Our target is the molybdenum cofactor biosynthesis protein MoaE, from a Nitrososphaerales archaeon.

Here is its sequence: MIESGIYDKGRIKIASVISDLLSNLPKDAGALMLFIGVVREVGKGDKKVRKLEIESYDEHANSAIKKISDEIRNKYELSLARIYHFKGSFNVGEPLVLVIVVGKSRKQAYPALQEAIERYKKEPAMWKKEVYIDGSWAWIGD

And here is the minibinder we start from: GDMRIKFKGDKIVILVSGKSTEEQFDGAFKNVRRNLSKLPKKLRLVVDLADDAKVPDELLEKVAKEVDEINEEIAQ

Every structure and binding outcome we discuss is a computed prediction, and nothing has been measured.

We begin with D2->Y, in the binder's first strand, where the aspartate forms a salt bridge with the target's K129. When this edit enters the starting design, our baseline, predicted binding declines. The tyrosine only grazes K129 and W137, so we have probably traded a useful polar contact for a ring with little to do.

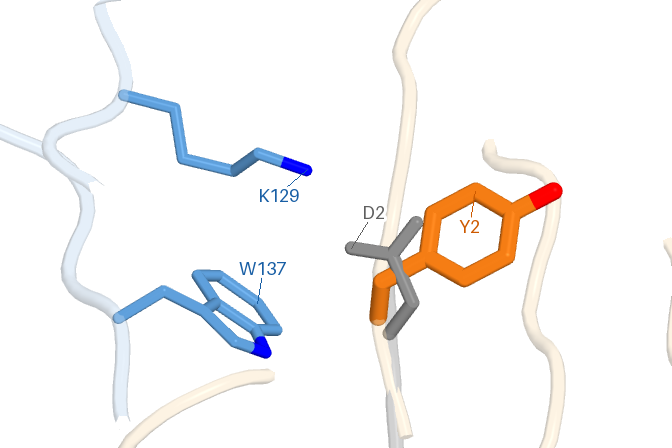
D2->Y near the target's K129 and W137, with the old side chain in gray, the new one in orange and target residues in blue. The close-ups each come from a single predicted structure, whose polar contacts are dashed; the text counts only contacts that most of the models share.

The next mutant pairs I12->M, in the binder's second strand, with L43->M, in a loop. Neither old residue has a steady contact with the target. The predicted binding verdict: improved. M12 rests against the target's W127 and M43 against its Y57, while the binder's N35 gains a hydrogen bond to the backbone of target M126. Long, flexible methionines plausibly reach rings that the branched residues miss, though we cannot divide the credit between them. Both join the baseline.

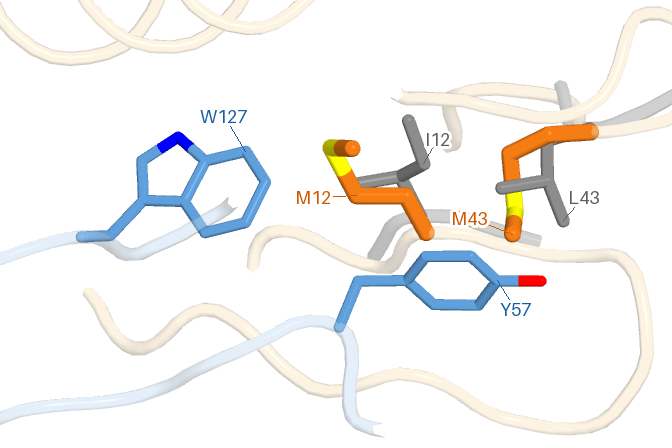
I12->M and L43->M, shown with the target's W127 and Y57.

Back in the first strand, consider M3->Q. This methionine lies against the target's W137, and its backbone hydrogen bonds to K129. The mutant is predicted to be a better binder than the baseline. Glutamine keeps those contacts, and also touches and hydrogen bonds to the target's W139. It likely suits the spot because it has both a slender stem to lay against tryptophan and a polar tip. Other contacts shift too, including the loss of a salt bridge from binder K6 to target E55. We carry Q3 forward.

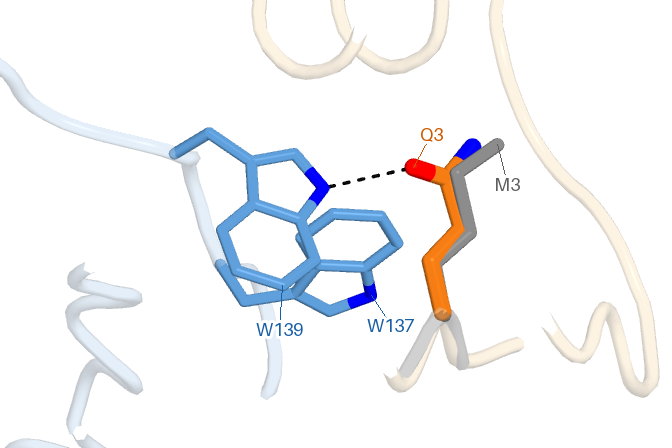
M3->Q beside the target's W137 and W139.

Now take K6->R, on the same strand, where the lysine is left with no steady target contact. With arginine in its place, modelled binding holds about steady. R6 does form a salt bridge with the target's E55, but perhaps water competes too well for these charges for the pairing to pay. The baseline keeps lysine.

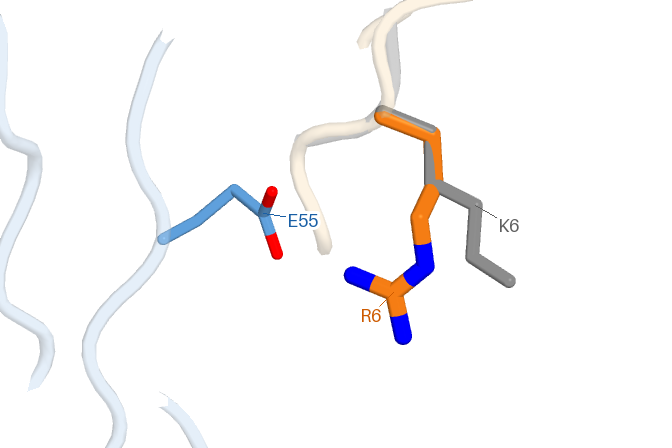
K6->R with the target's E55.

What about Q3->I? The glutamine, remember, contacts the target's K129, W137 and W139. The computed verdict on binding: much worse. Isoleucine retains the backbone bond to K129 and touches W137, but loses W139 altogether, and the binder's Q24 loses its hydrogen bond to the W137 backbone. The K6 salt bridge to E55 returns without rescuing the mutant. A shorter, branched side chain with no polar tip seems a poor fit here.

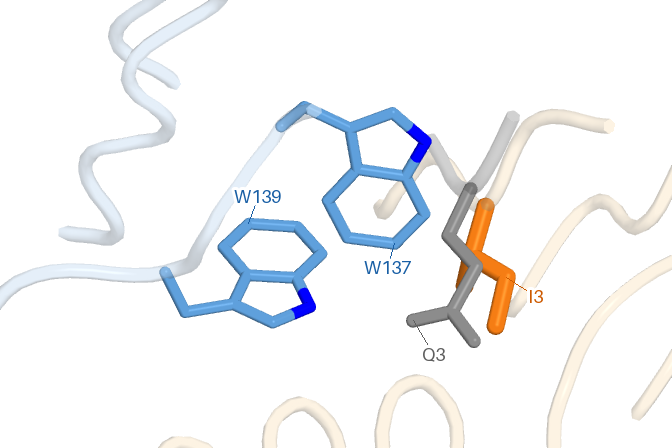
Q3->I next to the target's W137 and W139.

Q3->V replaces the same glutamine, with the same three partners, by something smaller still. This mutant is predicted to bind far less well than the baseline. Its contacts change just as they do with isoleucine. Both residues usually sit comfortably in strands, so the likely trouble is reach and hydrogen bonding toward W139. Q3 stays.

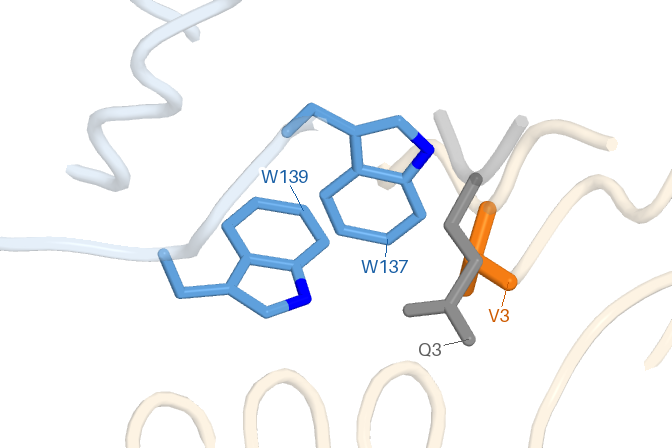
Q3->V, drawn with the target's W137 and W139.

Let's move to the binder's first helix for R34->K. The arginine just brushes the target's tail at I140, G141 and D142. When lysine goes in, predicted binding is essentially unchanged. It skims G141 and D142, and with the charge preserved and the contact so light, there is probably little to gain or lose. We keep arginine.

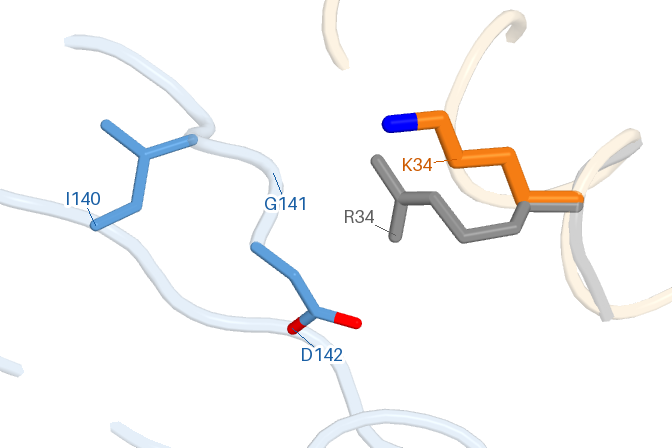
R34->K near the target's I140, G141 and D142.

The next mutant combines G27->R with R34->K, both on that helix. The glycine hardly touches the target's W139, and R34 again has only its glancing contact with the tail. The modelled binding verdict: worsened. R27 lies against W139 and hydrogen bonds to its backbone, but it also comes up against the target's K44, another positive charge. Since R34->K alone makes little difference, suspicion falls on R27, whose repulsion may outweigh its new contacts. Neither edit is kept.

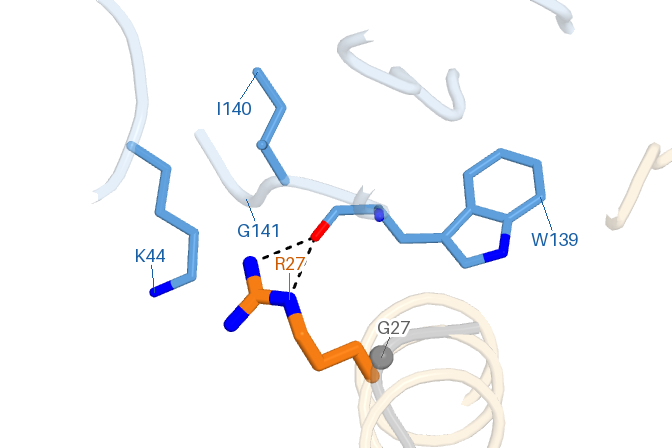
G27->R among the target's K44, W139, I140 and G141.

Farther along the helix we have K38->E. This lysine nestles against the target's H60, E123 and A125, and hydrogen bonds to the backbone of K122 and E123. The mutant is expected to be a far worse binder than the baseline. Glutamate touches and hydrogen bonds to H60, but the rest is gone, as is the bond from binder N35 to the M126 backbone. Lysine can donate hydrogen bonds to backbone carbonyls and glutamate cannot, which likely explains the loss. A negative charge near E123 may make matters worse. K38 remains.

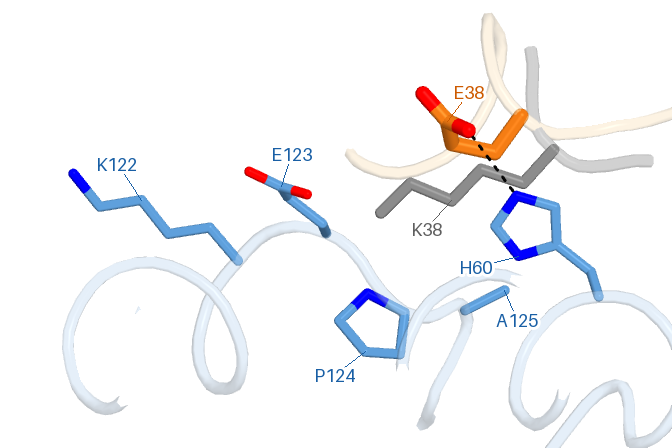
K38->E with the target's H60 and the stretch from K122 to A125.

Now A28->S, also on the helix, where the alanine's methyl group sits against the target's W139. On introducing serine, we see predicted binding decline. The hydroxyl hydrogen bonds to W139, but the nonpolar contact disappears, and the binder's Q3 loses both its packing and its hydrogen bond with that tryptophan. The new bond seems to come at the expense of a better arrangement, and we stay with alanine.

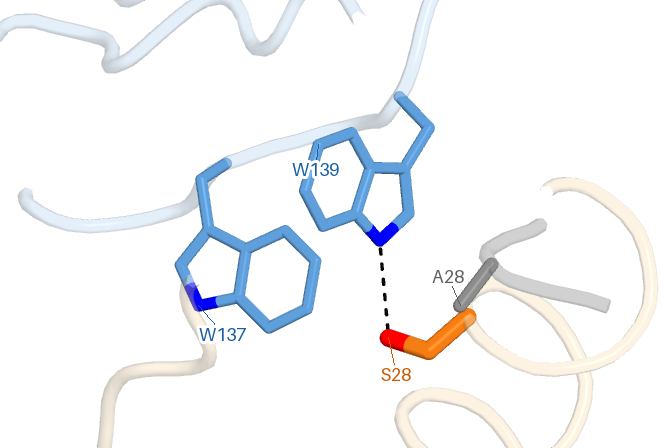
A28->S beside the target's W137 and W139.

One turn along comes V32->T. The valine makes only a faint contact with the target's W127. The predicted verdict for binding: improved. Threonine hydrogen bonds to W127, with no other contacts changing. It has nearly the shape of valine, so it probably supplies a polar partner for the tryptophan without disturbing the fit. T32 enters the baseline.

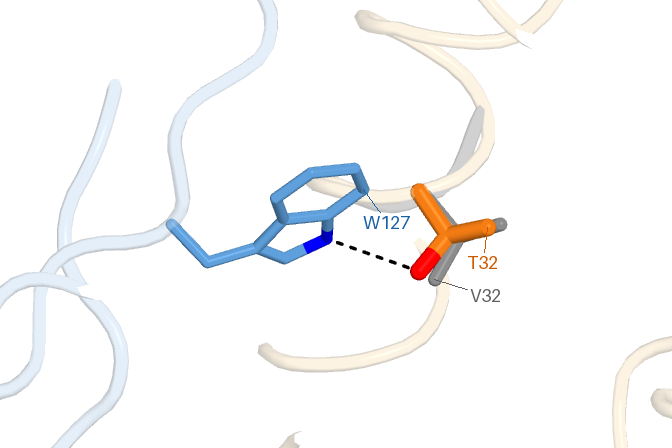
V32->T with the target's W127.

K19->P takes us to a binder loop, where the lysine makes no lasting contact with the target. This mutant is predicted to bind about as well as the baseline. Proline makes no steady contact either, and the loop apparently tolerates its rigidity. We leave the lysine in place.

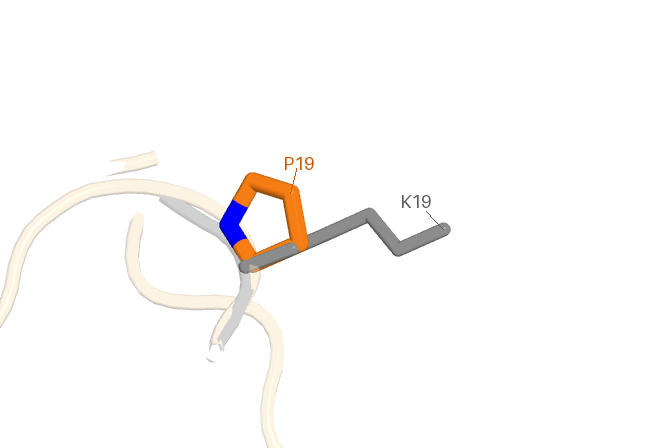
K19->P, with no target residue near enough to be drawn.

We return to the second strand for M12->Y, where methionine leans on the target's W127. With tyrosine there, computed binding drops. Y12 both touches W127 and hydrogen bonds to it, but the bond from the binder's T32 is lost. Tryptophan has just one ring NH to offer, so the two residues may be competing, or the bulky ring may nudge W127 out of position. Methionine stays.

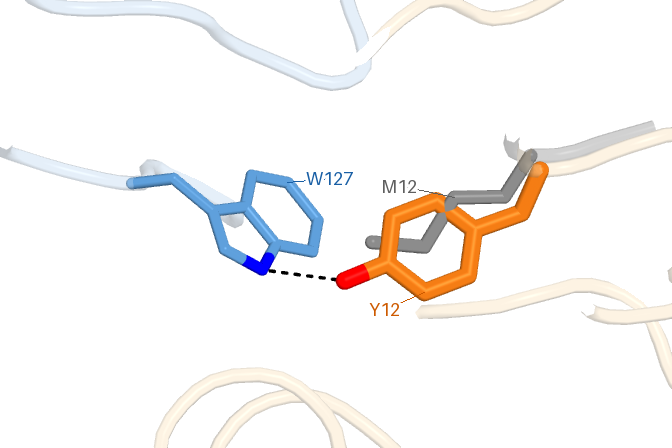
M12->Y against the target's W127.

Next is D2->N, which removes the charge from the aspartate that pairs with the target's K129. The modelled binding verdict: about steady. Asparagine replaces the salt bridge with a hydrogen bond to the same lysine. Set beside the tyrosine mutant, this suggests that a compact polar partner for K129 matters more than the charge itself. The baseline retains D2.

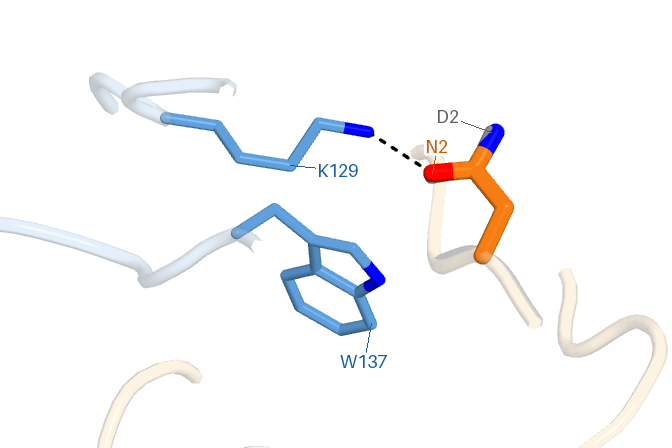
D2->N near the target's K129 and W137.

On the helix again, try N35->F. The asparagine sits against the target's A125 and W127 and hydrogen bonds to the backbone of M126. This mutant is a worse binder than the baseline, according to the prediction. Phenylalanine spreads across the target from P124 to W127, but cannot make that hydrogen bond. Meanwhile the binder's K38 loses its bond to the K122 backbone and its packing with E123 and A125. The ring probably crowds a valuable neighbor, and we keep N35.

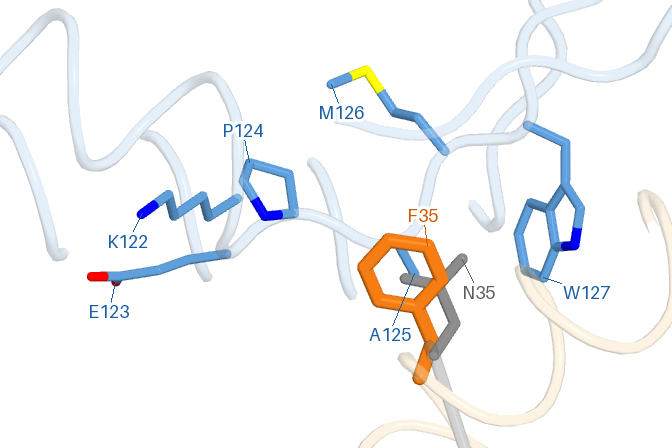
N35->F alongside the target's residues K122 through W127.

Earlier in the helix we have Q24->N. The glutamine rests on the target's W137 and hydrogen bonds to its backbone. When we shorten it to asparagine, predicted binding stays about level. Both contacts survive, so either amide seems able to span the gap. The baseline keeps glutamine.

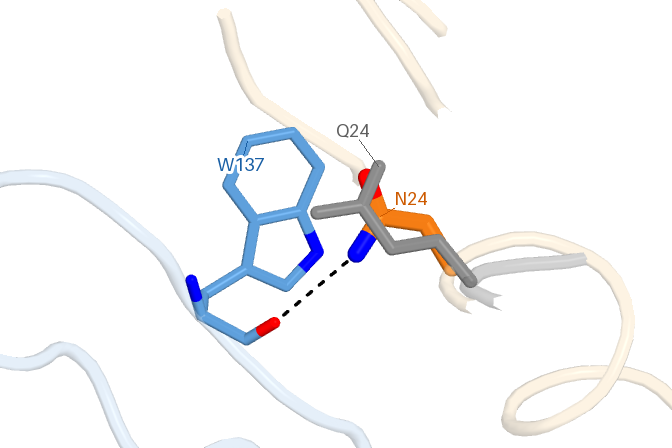
Q24->N with the target's W137.

Q24->I puts a hydrocarbon side chain in place of that same W137 partner. The computed binding verdict: worsened. Isoleucine still touches the tryptophan, but the hydrogen bond to its backbone is gone. Given the asparagine result, the polar group appears to count for more than the exact length. We keep Q24.

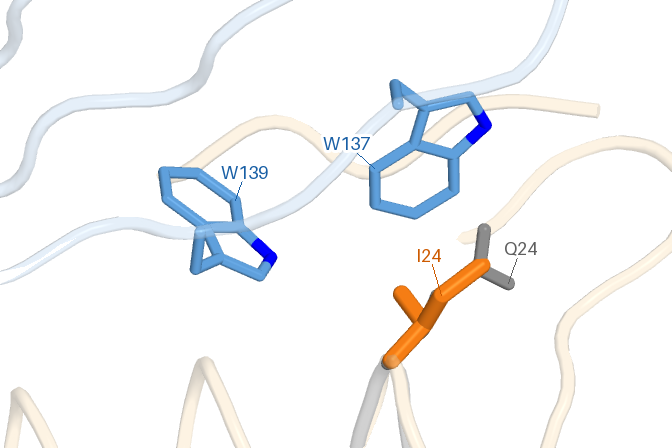
Q24->I beside the target's W137 and W139.

That leaves our best design, which carries M3->Q, I12->M, V32->T and L43->M. It is predicted to bind far better than the starting design, with a confidently modelled interface.

Here is its sequence: GDQRIKFKGDKMVILVSGKSTEEQFDGAFKNTRRNLSKLPKKMRLVVDLADDAKVPDELLEKVAKEVDEINEEIAQ

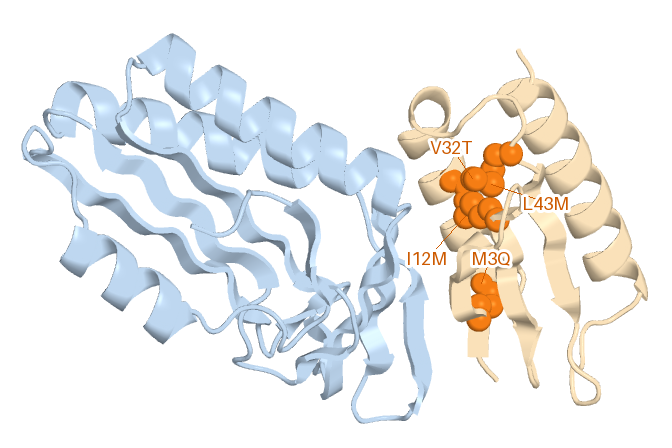
The whole final complex, with the target in pale blue, the binder in pale orange and the side chains that differ from the start as orange spheres.

So what does this target want? The predictions favor a binder that covers its aromatic residues, W127, W137, W139 and Y57, and places hydrogen bonds carefully around them. In the binder's first strand, that means a compact polar residue at position 2 for K129, and glutamine at position 3 to reach W139. Binder residues I5, F7, L39 and P40 provide nonpolar cover in the models, though we have not varied them. Methionines at 12 and 43, favored as a pair, extend that cover over W127 and Y57.

Along the binder's helix, the predictions favor an amide at 24 for the W137 backbone, alanine at 28 against W139, threonine at 32 for W127, and asparagine at 35 for the M126 backbone. Above all on this helix, they favor lysine at 38 for the backbone of K122 and E123. Binder positions 6, 19 and 34 tolerate the edits we have seen.

The predictions argue most strongly against isoleucine or valine at 3 and glutamate at 38. They also discourage aromatic rings at 2, 12 and 35, a nonpolar residue at 24, serine at 28, and probably a positive charge at 27, close to the target's K44. Whenever an edit offers a new contact here, ask what it costs the contacts next door.